# Designing a minibinder against SecB

The target is the preprotein translocase subunit SecB from Bacillota.

Target sequence: MQNLQILGYVLKKIEFEVNDSAKTSKAFNIHPNVRFDMALKGDLCRLSIKVSISKTEQLDTPFNLDVTLVGDFKIIRPINIQEMTKEASETLYPYARSSISSLTTNANIPPYYLPFLDFDKITNSVSNSTDQIKIRPLDEEI

Starting minibinder: QTVEIEIITPEEAEDLRDFFDEDDPDVPVLRITVSFPPQKFYIIPGGGGGSVYYVVVYDDEYVVQ

Computed backbone of the complex, before any changes:
Amino acid sequence: MQNLQILGYVLKKIEFEVNDSAKTSKAFNIHPNVRFDMALKGDLCRLSIKVSISKTEQLDTPFNLDVTLVGDFKIIRPINIQEMTKEASETLYPYARSSISSLTTNANIPPYYLPFLDFDKITNSVSNSTDQIKIRPLDEEI
Amino acid sequence: QTVEIEIITPEEAEDLRDFFDEDDPDVPVLRITVSFPPQKFYIIPGGGGGSVYYVVVYDDEYVVQ
């Protein structure tokens, strides 16, 4: 049952650069960092997804990227913060995956796909972290 | 997959800045950071034209070949 209605999304920021090591036959170890920021305003929920992959001295990558996807949702049914996080991220994450695979393909690099994400683990982590802290700030305004 | 949770301010949430009204400086923002184990990603040069082989890795296991 749907509790969030997606209103739209946009790629707010795209930074992408092919590295010289992409010219050679090589296996790479890719370590994506994925960051979600979520905020509420009335019956609106905004989620940003920021994905970062960068070459370092210790870790070679065929490309660097820094991509931010932002989506807006309308809250159409009562929902707690844990389930809101899961539903919003499950909705947007595939678009982030698709956008990034397109960037690599357009650069003549094999399509890179973001890993599958265990959204239930995210829900559980949010529940464990917010039962004592997050509920206090949200509940105190009502 | 490892997950870190924070509660941050609108000022710290640079990707959401245009969402907040100027009157709401203390609206909490939930920040979730996910780190993954390494994914294997293969680039194999093409035979004679610089073609790139596409390799898709779905998990962390080593590709044996």
């Amino acid at each position: 049952m749907q509790n969030l209605q997606i209103l739209g999304y946009v790629l707010k920021k795209i930074e992408f650069e092919v590295n010289d090591s992409a010219k050679t036959s090589k296996a790479f170890n890719i370590h994506p960092n994925v960051r979600f920021d979520m905020a509420l305003k009335g019956d609106l929920c905004r989620l940003s997804i920021k994905v970062s992959i960068s070459k370092t001295e210790q870790l070679d990558t065929p490309f660097n990227l820094d991509v931010t996807l932002v989506g807006d949702f309308k809250i159409i049914r009562p929902i707690n913060i844990q389930e809101m996080t899961k539903e919003a991220s499950e909705t947007l994450y595939p678009y982030a995956r698709s956008s990034i695979s397109s960037l690599t393909t357009n650069a003549n690099i094999p399509p890179y796909y973001l890993p599958f994400l265990d959204f239930d683990k995210i829900t559980n982590s949010v529940s464990n972290s917010t039962d004592q802290i997050k509920i206090r700030p949200l509940d105190e305004e009502i | 997959q490892t997950v870190e949770i924070e509660i941050i301010t609108p000022e710290e949430a640079e990707d959401l800045r245009d969402f907040f009204d100027e009157d709401d400086p203390d609206v909490p923002v939930l920040r979730i950071t996910v780190s993954f184990p390494p994914q294997k990603f293969y680039i194999i040069p093409g035979g004679g034209g610089g073609s790139v082989y596409y390799v898709v890795v779905y998990d962390d296991e080593y590709v044996v070949q």

All structures and binding outcomes here are computed predictions, not measurements.

## The binder's long loop and second strand

Step 1 makes R17A at a binder loop residue with no consistent hold on SecB. Affinity is expected to stay about the same, so the starting design remains the incumbent, the best design so far. Ala17 hydrogen-bonds to SecB's Arg46 through its backbone, and the arginine side chain appears dispensable.

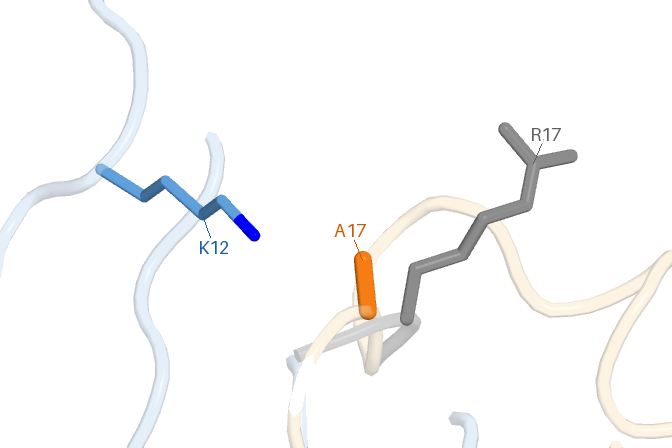
R17A near SecB's Lys12, with the old side chain gray, the new one orange and target residues blue. These views use one predicted model apiece and draw its polar contacts as dashes; a bond that most other predictions lack is treated as absent in the text.

Step 2 tests L30S in the binder's second strand, where Leu30 pairs its backbone with SecB's Met38 and leans on Val126 in a target helix. The substitution is expected to reduce affinity and is dropped. Ser30 keeps the pairing but loses Val126, probably because a small polar side chain cannot cover this nonpolar patch.

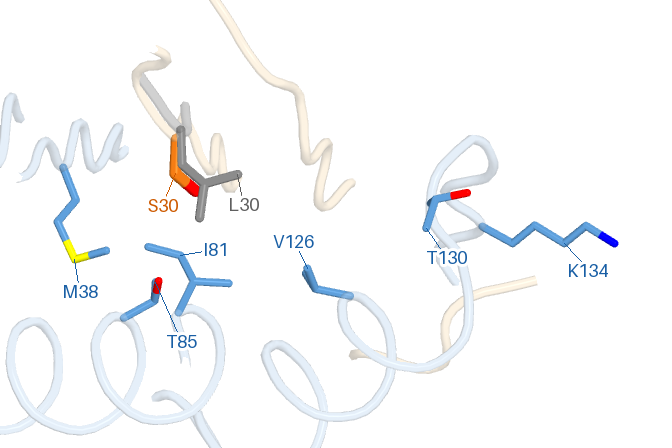
L30S among SecB's Met38, Ile81, Thr85 and Val126.

Step 3 combines A13N, D15H and S35Y. Binder Ala13 and Ser35 only graze SecB's Asp37 and Asn33, respectively, while Asp15 forms a salt bridge with its Arg35 and also contacts Lys12 and Thr68. The trio is expected to reduce affinity sharply and is discarded. No reliable binding arrangement emerges. Losing the aspartate's charge may contribute, but the substitutions cannot be separated.

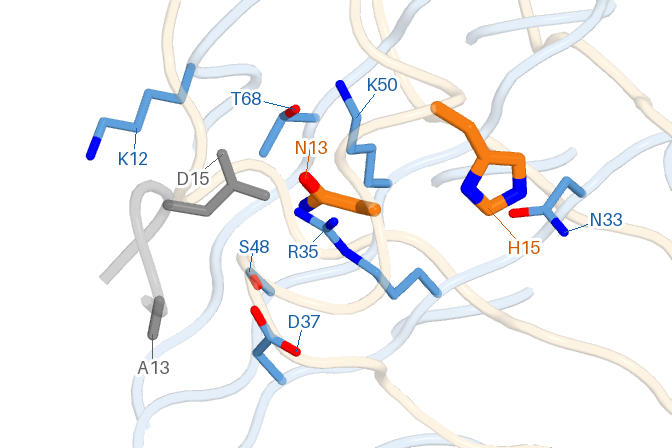
D15H and A13N overlaid on the earlier pose, near SecB's Lys12, Arg35 and Asp37.

Step 4 introduces P25A at a binder loop position with no lasting target contact. This is expected to enhance affinity, and the variant becomes the incumbent. Ala25 stays clear of SecB too, but neighbouring Asp24 gains a salt bridge with the target's Lys41. Removing proline's backbone constraint may let the loop settle more favorably.

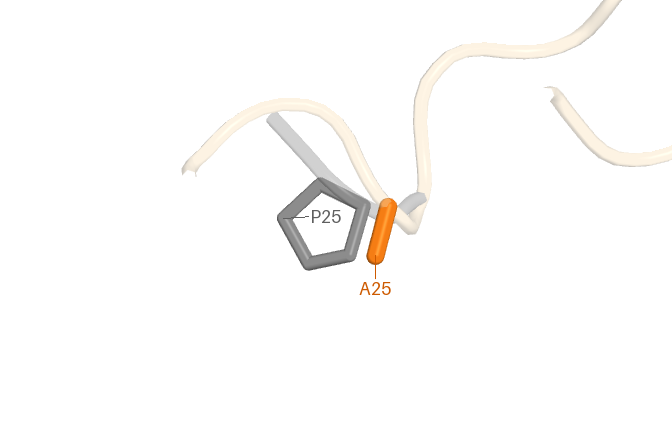
P25A, with no target residue close enough to be drawn.

## The second and third strands

Step 5 brings together T33D, F36M and F41I. Binder Thr33 skims SecB's residues 33–35, and Phe36 rests against its Pro32, Val34, Pro115 and Leu117. Phe41, in the third strand, pairs with SecB's Phe28 and contacts Ile30, Pro62, Ile109, Pro110 and Tyr112. Little change in affinity is expected, and the incumbent stands. Met36 loses Val34, and Ile41 keeps only the pairing and Ile30. Asp33 gains a salt bridge with the target's Arg35 as binder Glu14 and Asp15 lose theirs, suggesting a trade with no net gain.

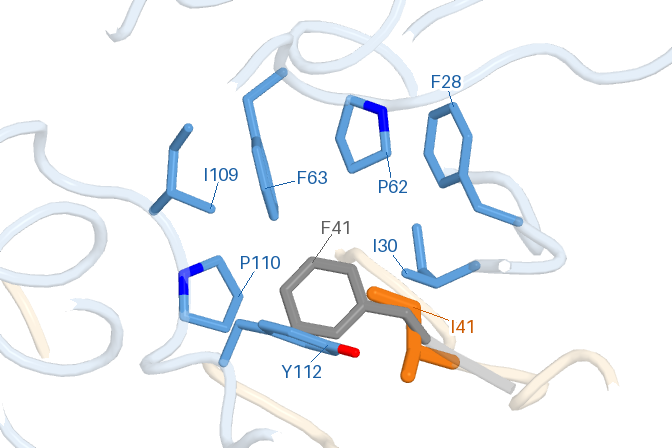
F41I beside SecB's Phe28, Ile30, Pro62 and Tyr112.

Step 6 applies L30F, D59E and Y62L. Of the old binder residues, only Leu30 regularly meets SecB, at Met38 and Val126. Expected affinity is essentially unchanged, so none is kept. Phe30 stays paired and exchanges Val126 for the target's Ile81 and Thr130, while Glu59 and Leu62 remain off the interface. Phenylalanine plausibly supplies the nonpolar bulk that serine lacked.

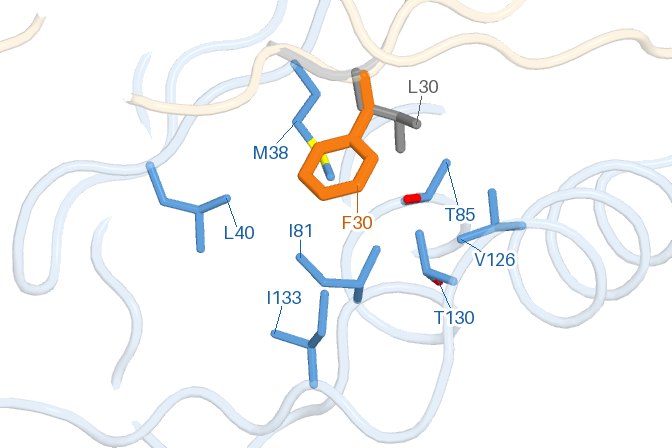
L30F among SecB's Met38, Ile81, Val126 and Thr130.

Step 7 takes F41I alone, removing the ring that spans SecB's Ile30, Pro62 and Tyr112. It is expected to reduce affinity greatly, and the incumbent stays. The complex can no longer be modelled with confidence. Lost aromatic packing is a tempting explanation, but step 5 tolerated the same substitution, so context seems to matter.

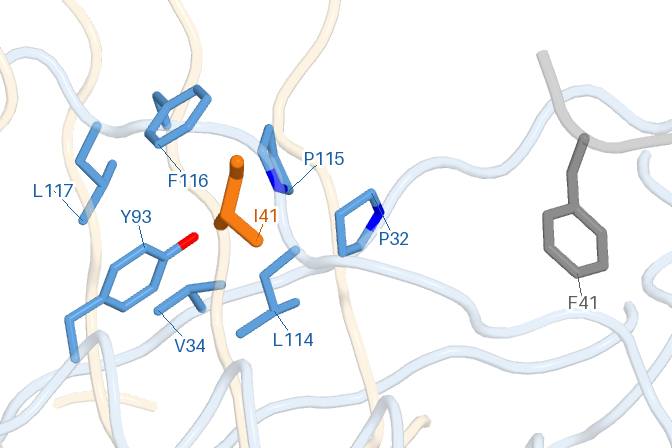
F41I overlaid on the earlier pose, with SecB's Pro32, Val34, Tyr93 and Pro115.

Step 8 joins F41I to I5V and D18P. Besides Phe41's cluster, this affects binder Ile5, which lies along SecB's helical Ser125, Val126 and Ser129, and Asp18, which forms salt bridges with its Lys12 and Arg46. The combination is expected to enhance affinity, and all three substitutions enter the incumbent. Val5 keeps the helix contacts, while Ile41 again retains only Phe28 and Ile30. The backbones of Pro18 and Leu16 now hydrogen-bond to the target's Arg46, and that of Glu14 to Lys12. Proline may hold the loop in a useful shape, though no substitution can be credited individually.

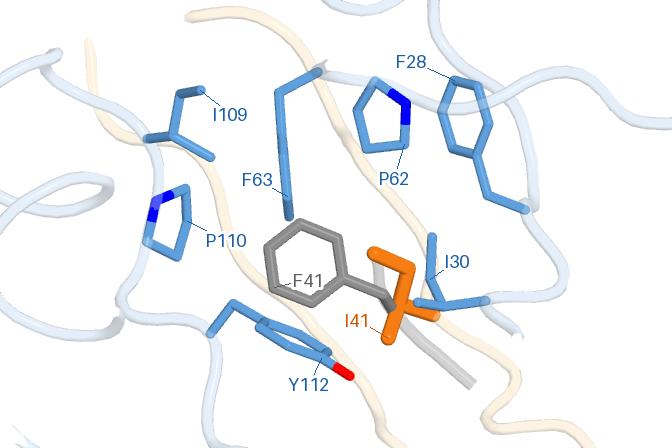
F41I with SecB's Phe28, Ile30, Ile109 and Tyr112.

## The loop and strands along SecB's sheet

Step 9 tries R17Q, P18W and Y42V. The backbones of binder Arg17 and Pro18 bond to SecB's Lys12 and Arg46, respectively, and Tyr42 covers its Ala27. Together the substitutions are expected to reduce affinity, and they are set aside. Val42 still meets Ala27, and Trp18 reaches the target's Val10, Lys12, Arg46 and Val70, but the backbone bonds from positions 16–18 disappear. The added surface apparently cannot make up for them.

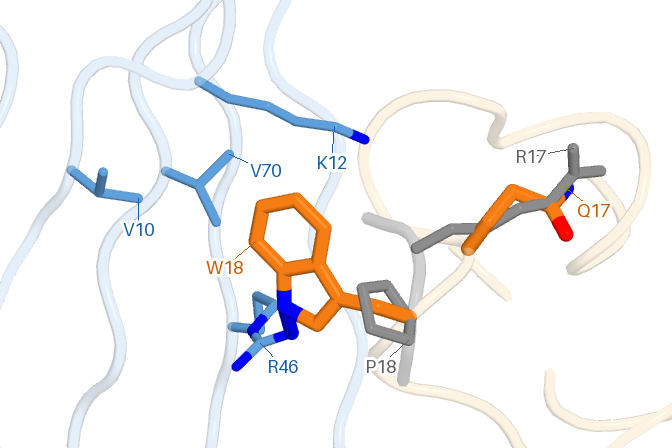
P18W and R17Q near SecB's Val10, Lys12, Arg46 and Val70.

Step 10 makes V29A, I32L and Y58Q. Binder Val29 brushes SecB's residues 37–39 and Tyr58 its Pro115, whereas Ile32 pairs with its Phe36 and nestles against that ring, Thr85 and Val126. This set is expected to reduce affinity severely and is rejected. The prediction yields no dependable complex. Beta-branched residues such as valine and isoleucine favor strands, so replacing both might unsettle the second strand.

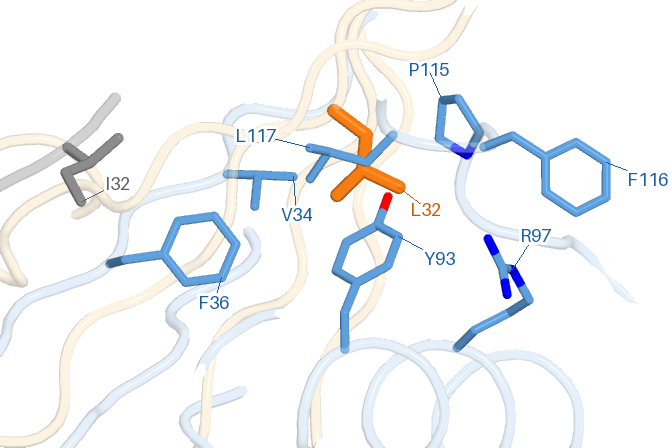
I32L overlaid on the earlier pose, with SecB's Val34, Phe36 and Tyr93.

Step 11 groups F20M, D21Q and T33W. Binder Phe20 touches SecB's Ala39, Asp21 forms a salt bridge with its Lys41, and Thr33 lies lightly over residues 33–35. The variant is expected to reduce affinity and goes no further. Trp33 settles against the target's Arg35, but Met20 makes only glancing contact and neutral Gln21 loses the salt bridge. A looser grip by the loop is a plausible cause.

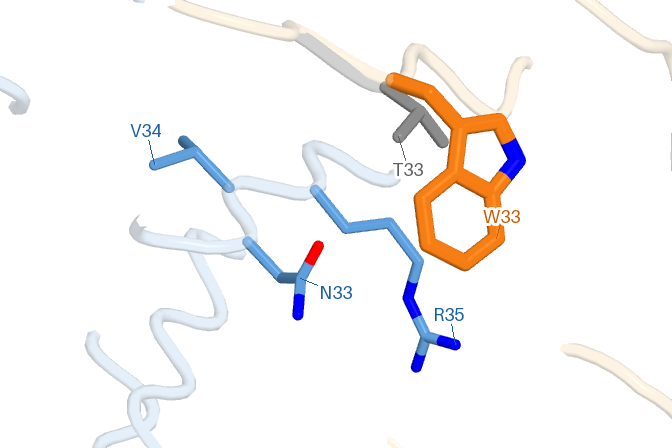
T33W beside SecB's Asn33, Val34 and Arg35.

Step 12 combines L16Y, L30I and I43H. Binder Leu16 sits against SecB's Asp37 and residues 46–48, Leu30 against its Thr85 and Val126, and Ile43 against its Phe28 and Pro62. These changes are expected to reduce affinity by a wide margin, leaving the incumbent in place. Tyr16 contacts the target's Ala39 and Arg46 without the former backbone bond, Ile30 shifts to Ile81, and His43 turns toward Lys23, Ser25 and Lys26. Strand pairing at 30 and 43 survives, which points to poorer side-chain fit at one or more sites.

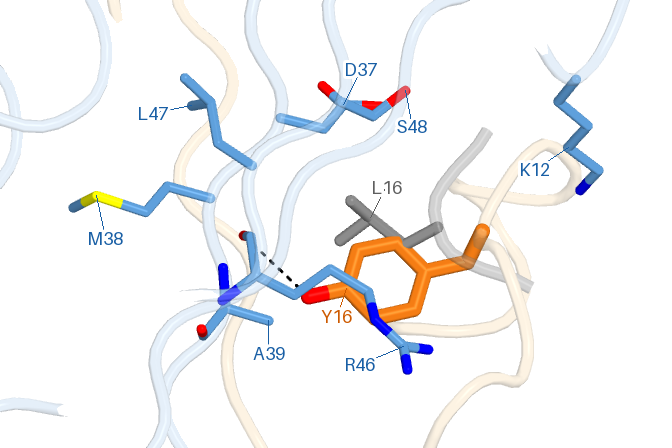
L16Y with SecB's Asp37, Ala39, Arg46 and Ser48.

## The first and third strands and surrounding positions

Step 13 introduces V5S, P38H and Q39I. Binder Val5 lies on SecB's helix at Val126, and Pro38 touches its His31. Gln39 pairs with the target's Ile30, hydrogen-bonds to Tyr112 and the Tyr113 backbone, and contacts Pro115. The substitutions are expected to reduce affinity and are not retained. Ser5 bonds to SecB's Ser125 and Ser129 but leaves Val126, His38 hardly reaches His31, and Ile39 meets only Asn29. Binder positions 41 and 43 also lose their pairing, suggesting that the third strand has come loose.

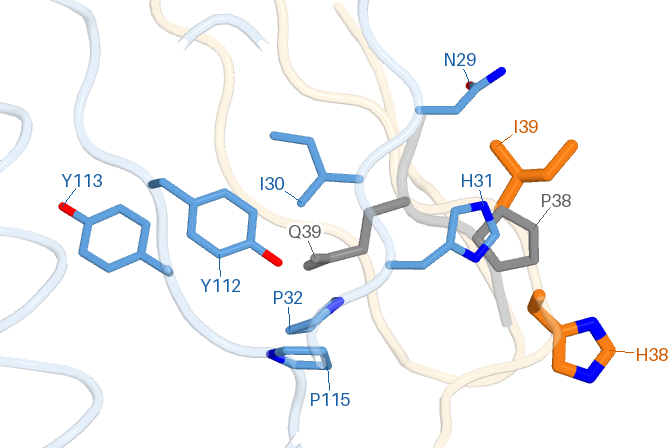
Q39I and P38H near SecB's Asn29, His31, Tyr112 and Tyr113.

Step 14 tests Y54L, where the binder's loop tyrosine covers SecB's Ile109, Pro110 and Pro111. Affinity is expected to hold roughly level, and the incumbent is unchanged. Leu54 still touches both prolines, so an aliphatic side chain seems adequate.

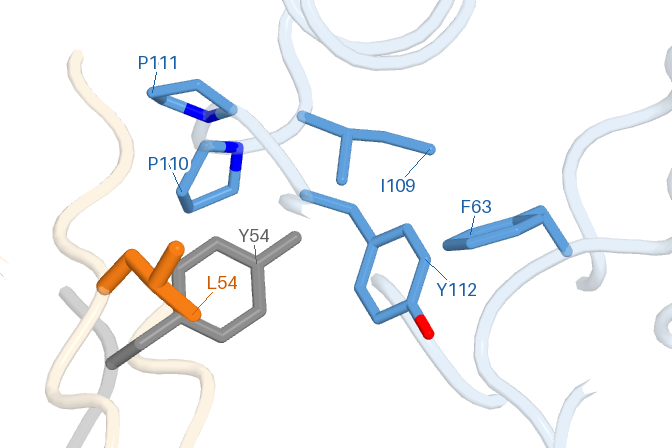
Y54L against SecB's Ile109, Pro110 and Pro111.

Step 15 makes V63E in the binder's fifth strand, where valine has no regular target partner. No real shift in affinity is expected, and it is not adopted. Glu63 finds no partner either, which likely explains why the charge matters little.

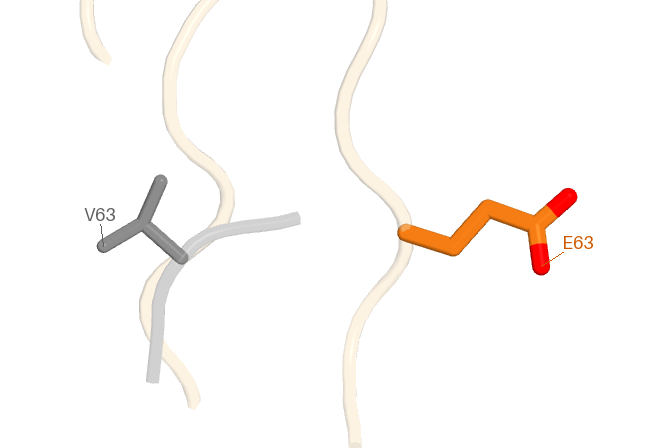
V63E, with the old binder overlaid on the new pose and no target residue close enough to be drawn.

Step 16 applies S51P to a binder loop residue that does not engage SecB. The incumbent stays, as expected affinity is much the same. Pro51 also sits off the interface, where stiffening apparently achieves little.

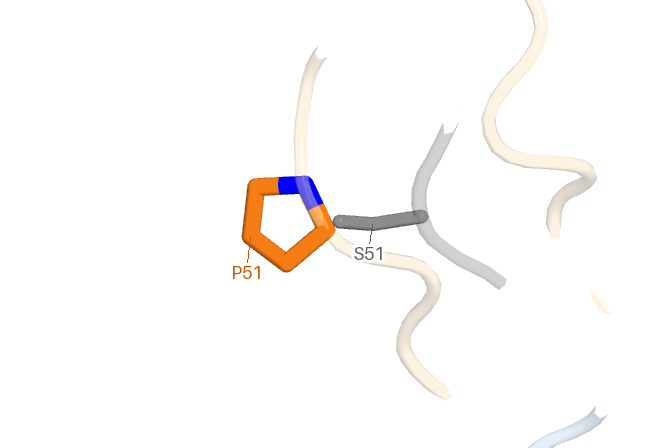
S51P, with no target residue near enough to show.

Step 17 tries P18Y alone, replacing the binder proline whose backbone bonds to SecB's Arg46. It is expected to reduce affinity and is dropped. Tyr18 only skims Arg46, and Glu14 and Leu16 lose their backbone bonds to the target as well. As with tryptophan, a large aromatic seems to maintain the loop's shape less well than proline.

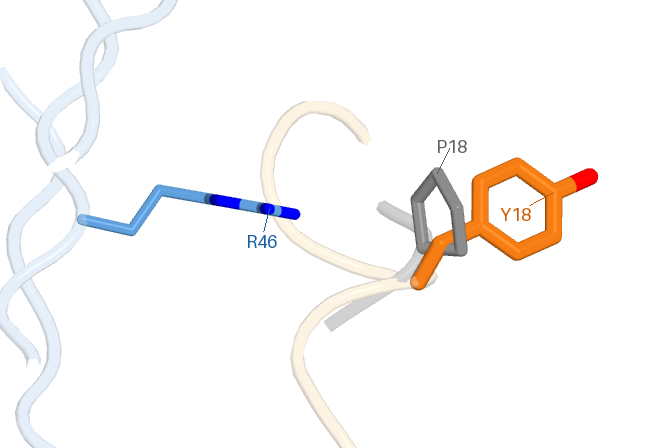
P18Y beside SecB's Arg46.

Step 18 combines V5L, Q39S and I43V. Binder Val5 contacts SecB's Ser125, Val126 and Ser129, Gln39 bonds to its Tyr112 and Tyr113, and Ile43 rests on its Phe28 and Pro62. This variant is expected to reduce affinity and is passed over. Leu5 keeps only Val126, Ser39 only its backbone pairing, and Val43 loses Pro62. The shorter side chains at 39 and 43 probably fall short of their partners, though Leu5 may share the cost.

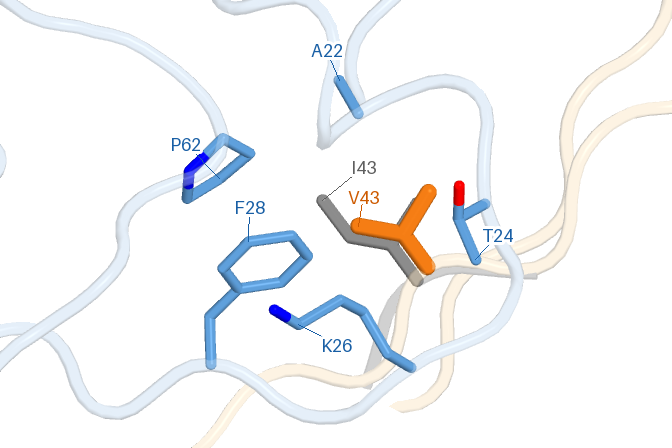
I43V with SecB's Lys26, Phe28 and Pro62.

Step 19 makes V3I, P38V and Y42E. Binder Val3 lies against SecB's Lys121, Ile122 and Ser125, Pro38 against its His31, and Tyr42 against its Ala27. Affinity is expected to be about equal, so the incumbent holds. Ile3 keeps the same partners, and Val38 adds the target's Asn29 and Leu59. Glu42 makes only faint contact and binder Gln1 loses Leu117 and Asp118, so gains and losses may cancel.

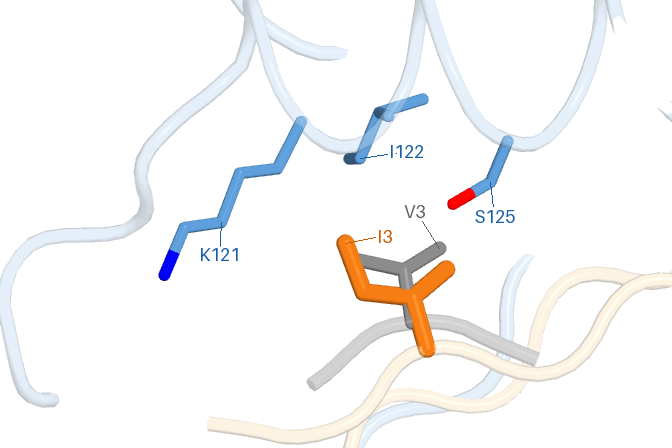
V3I beside SecB's Lys121, Ile122 and Ser125.

## The whole interface

The best design comes from step 8. It carries I5V, D18P, P25A and F41I, a set expected to enhance affinity over the starting design.

Final sequence: QTVEVEIITPEEAEDLRPFFDEDDADVPVLRITVSFPPQKIYIIPGGGGGSVYYVVVYDDEYVVQ

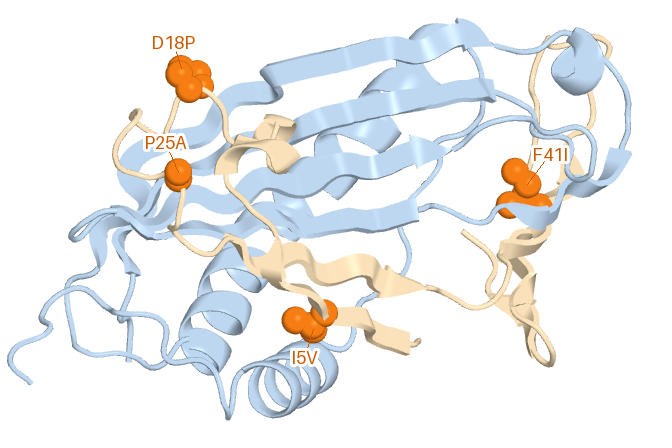
The final complex, with SecB pale blue, the binder pale orange and side chains that differ from the start as orange spheres.

The predictions favor a binder that pairs its backbone with SecB's residues 26–38, using positions 30, 32, 34, 39, 41 and 43. Nonpolar side chains accompany this pairing: leucine or perhaps phenylalanine at 30, isoleucine at 32 and 43, and valine or isoleucine at 3 and 5 against the target helix. Position 39 appears to need glutamine's reach and hydrogen bonding toward the target's Tyr112 and Tyr113. Much of this evidence comes from grouped substitutions and remains tentative.

In the binder's long loop, the models favor Leu16 and Pro18 beside SecB's Arg46, Phe19 near its Leu40 and Leu44, acidic residues facing its Arg35 and Lys41, and alanine over proline at 25. Binder positions 51, 54 and 63 tolerate the changes tried. The predictions argue against serine at 30, large aromatics at 18, and using F41I without the substitutions that accompanied it.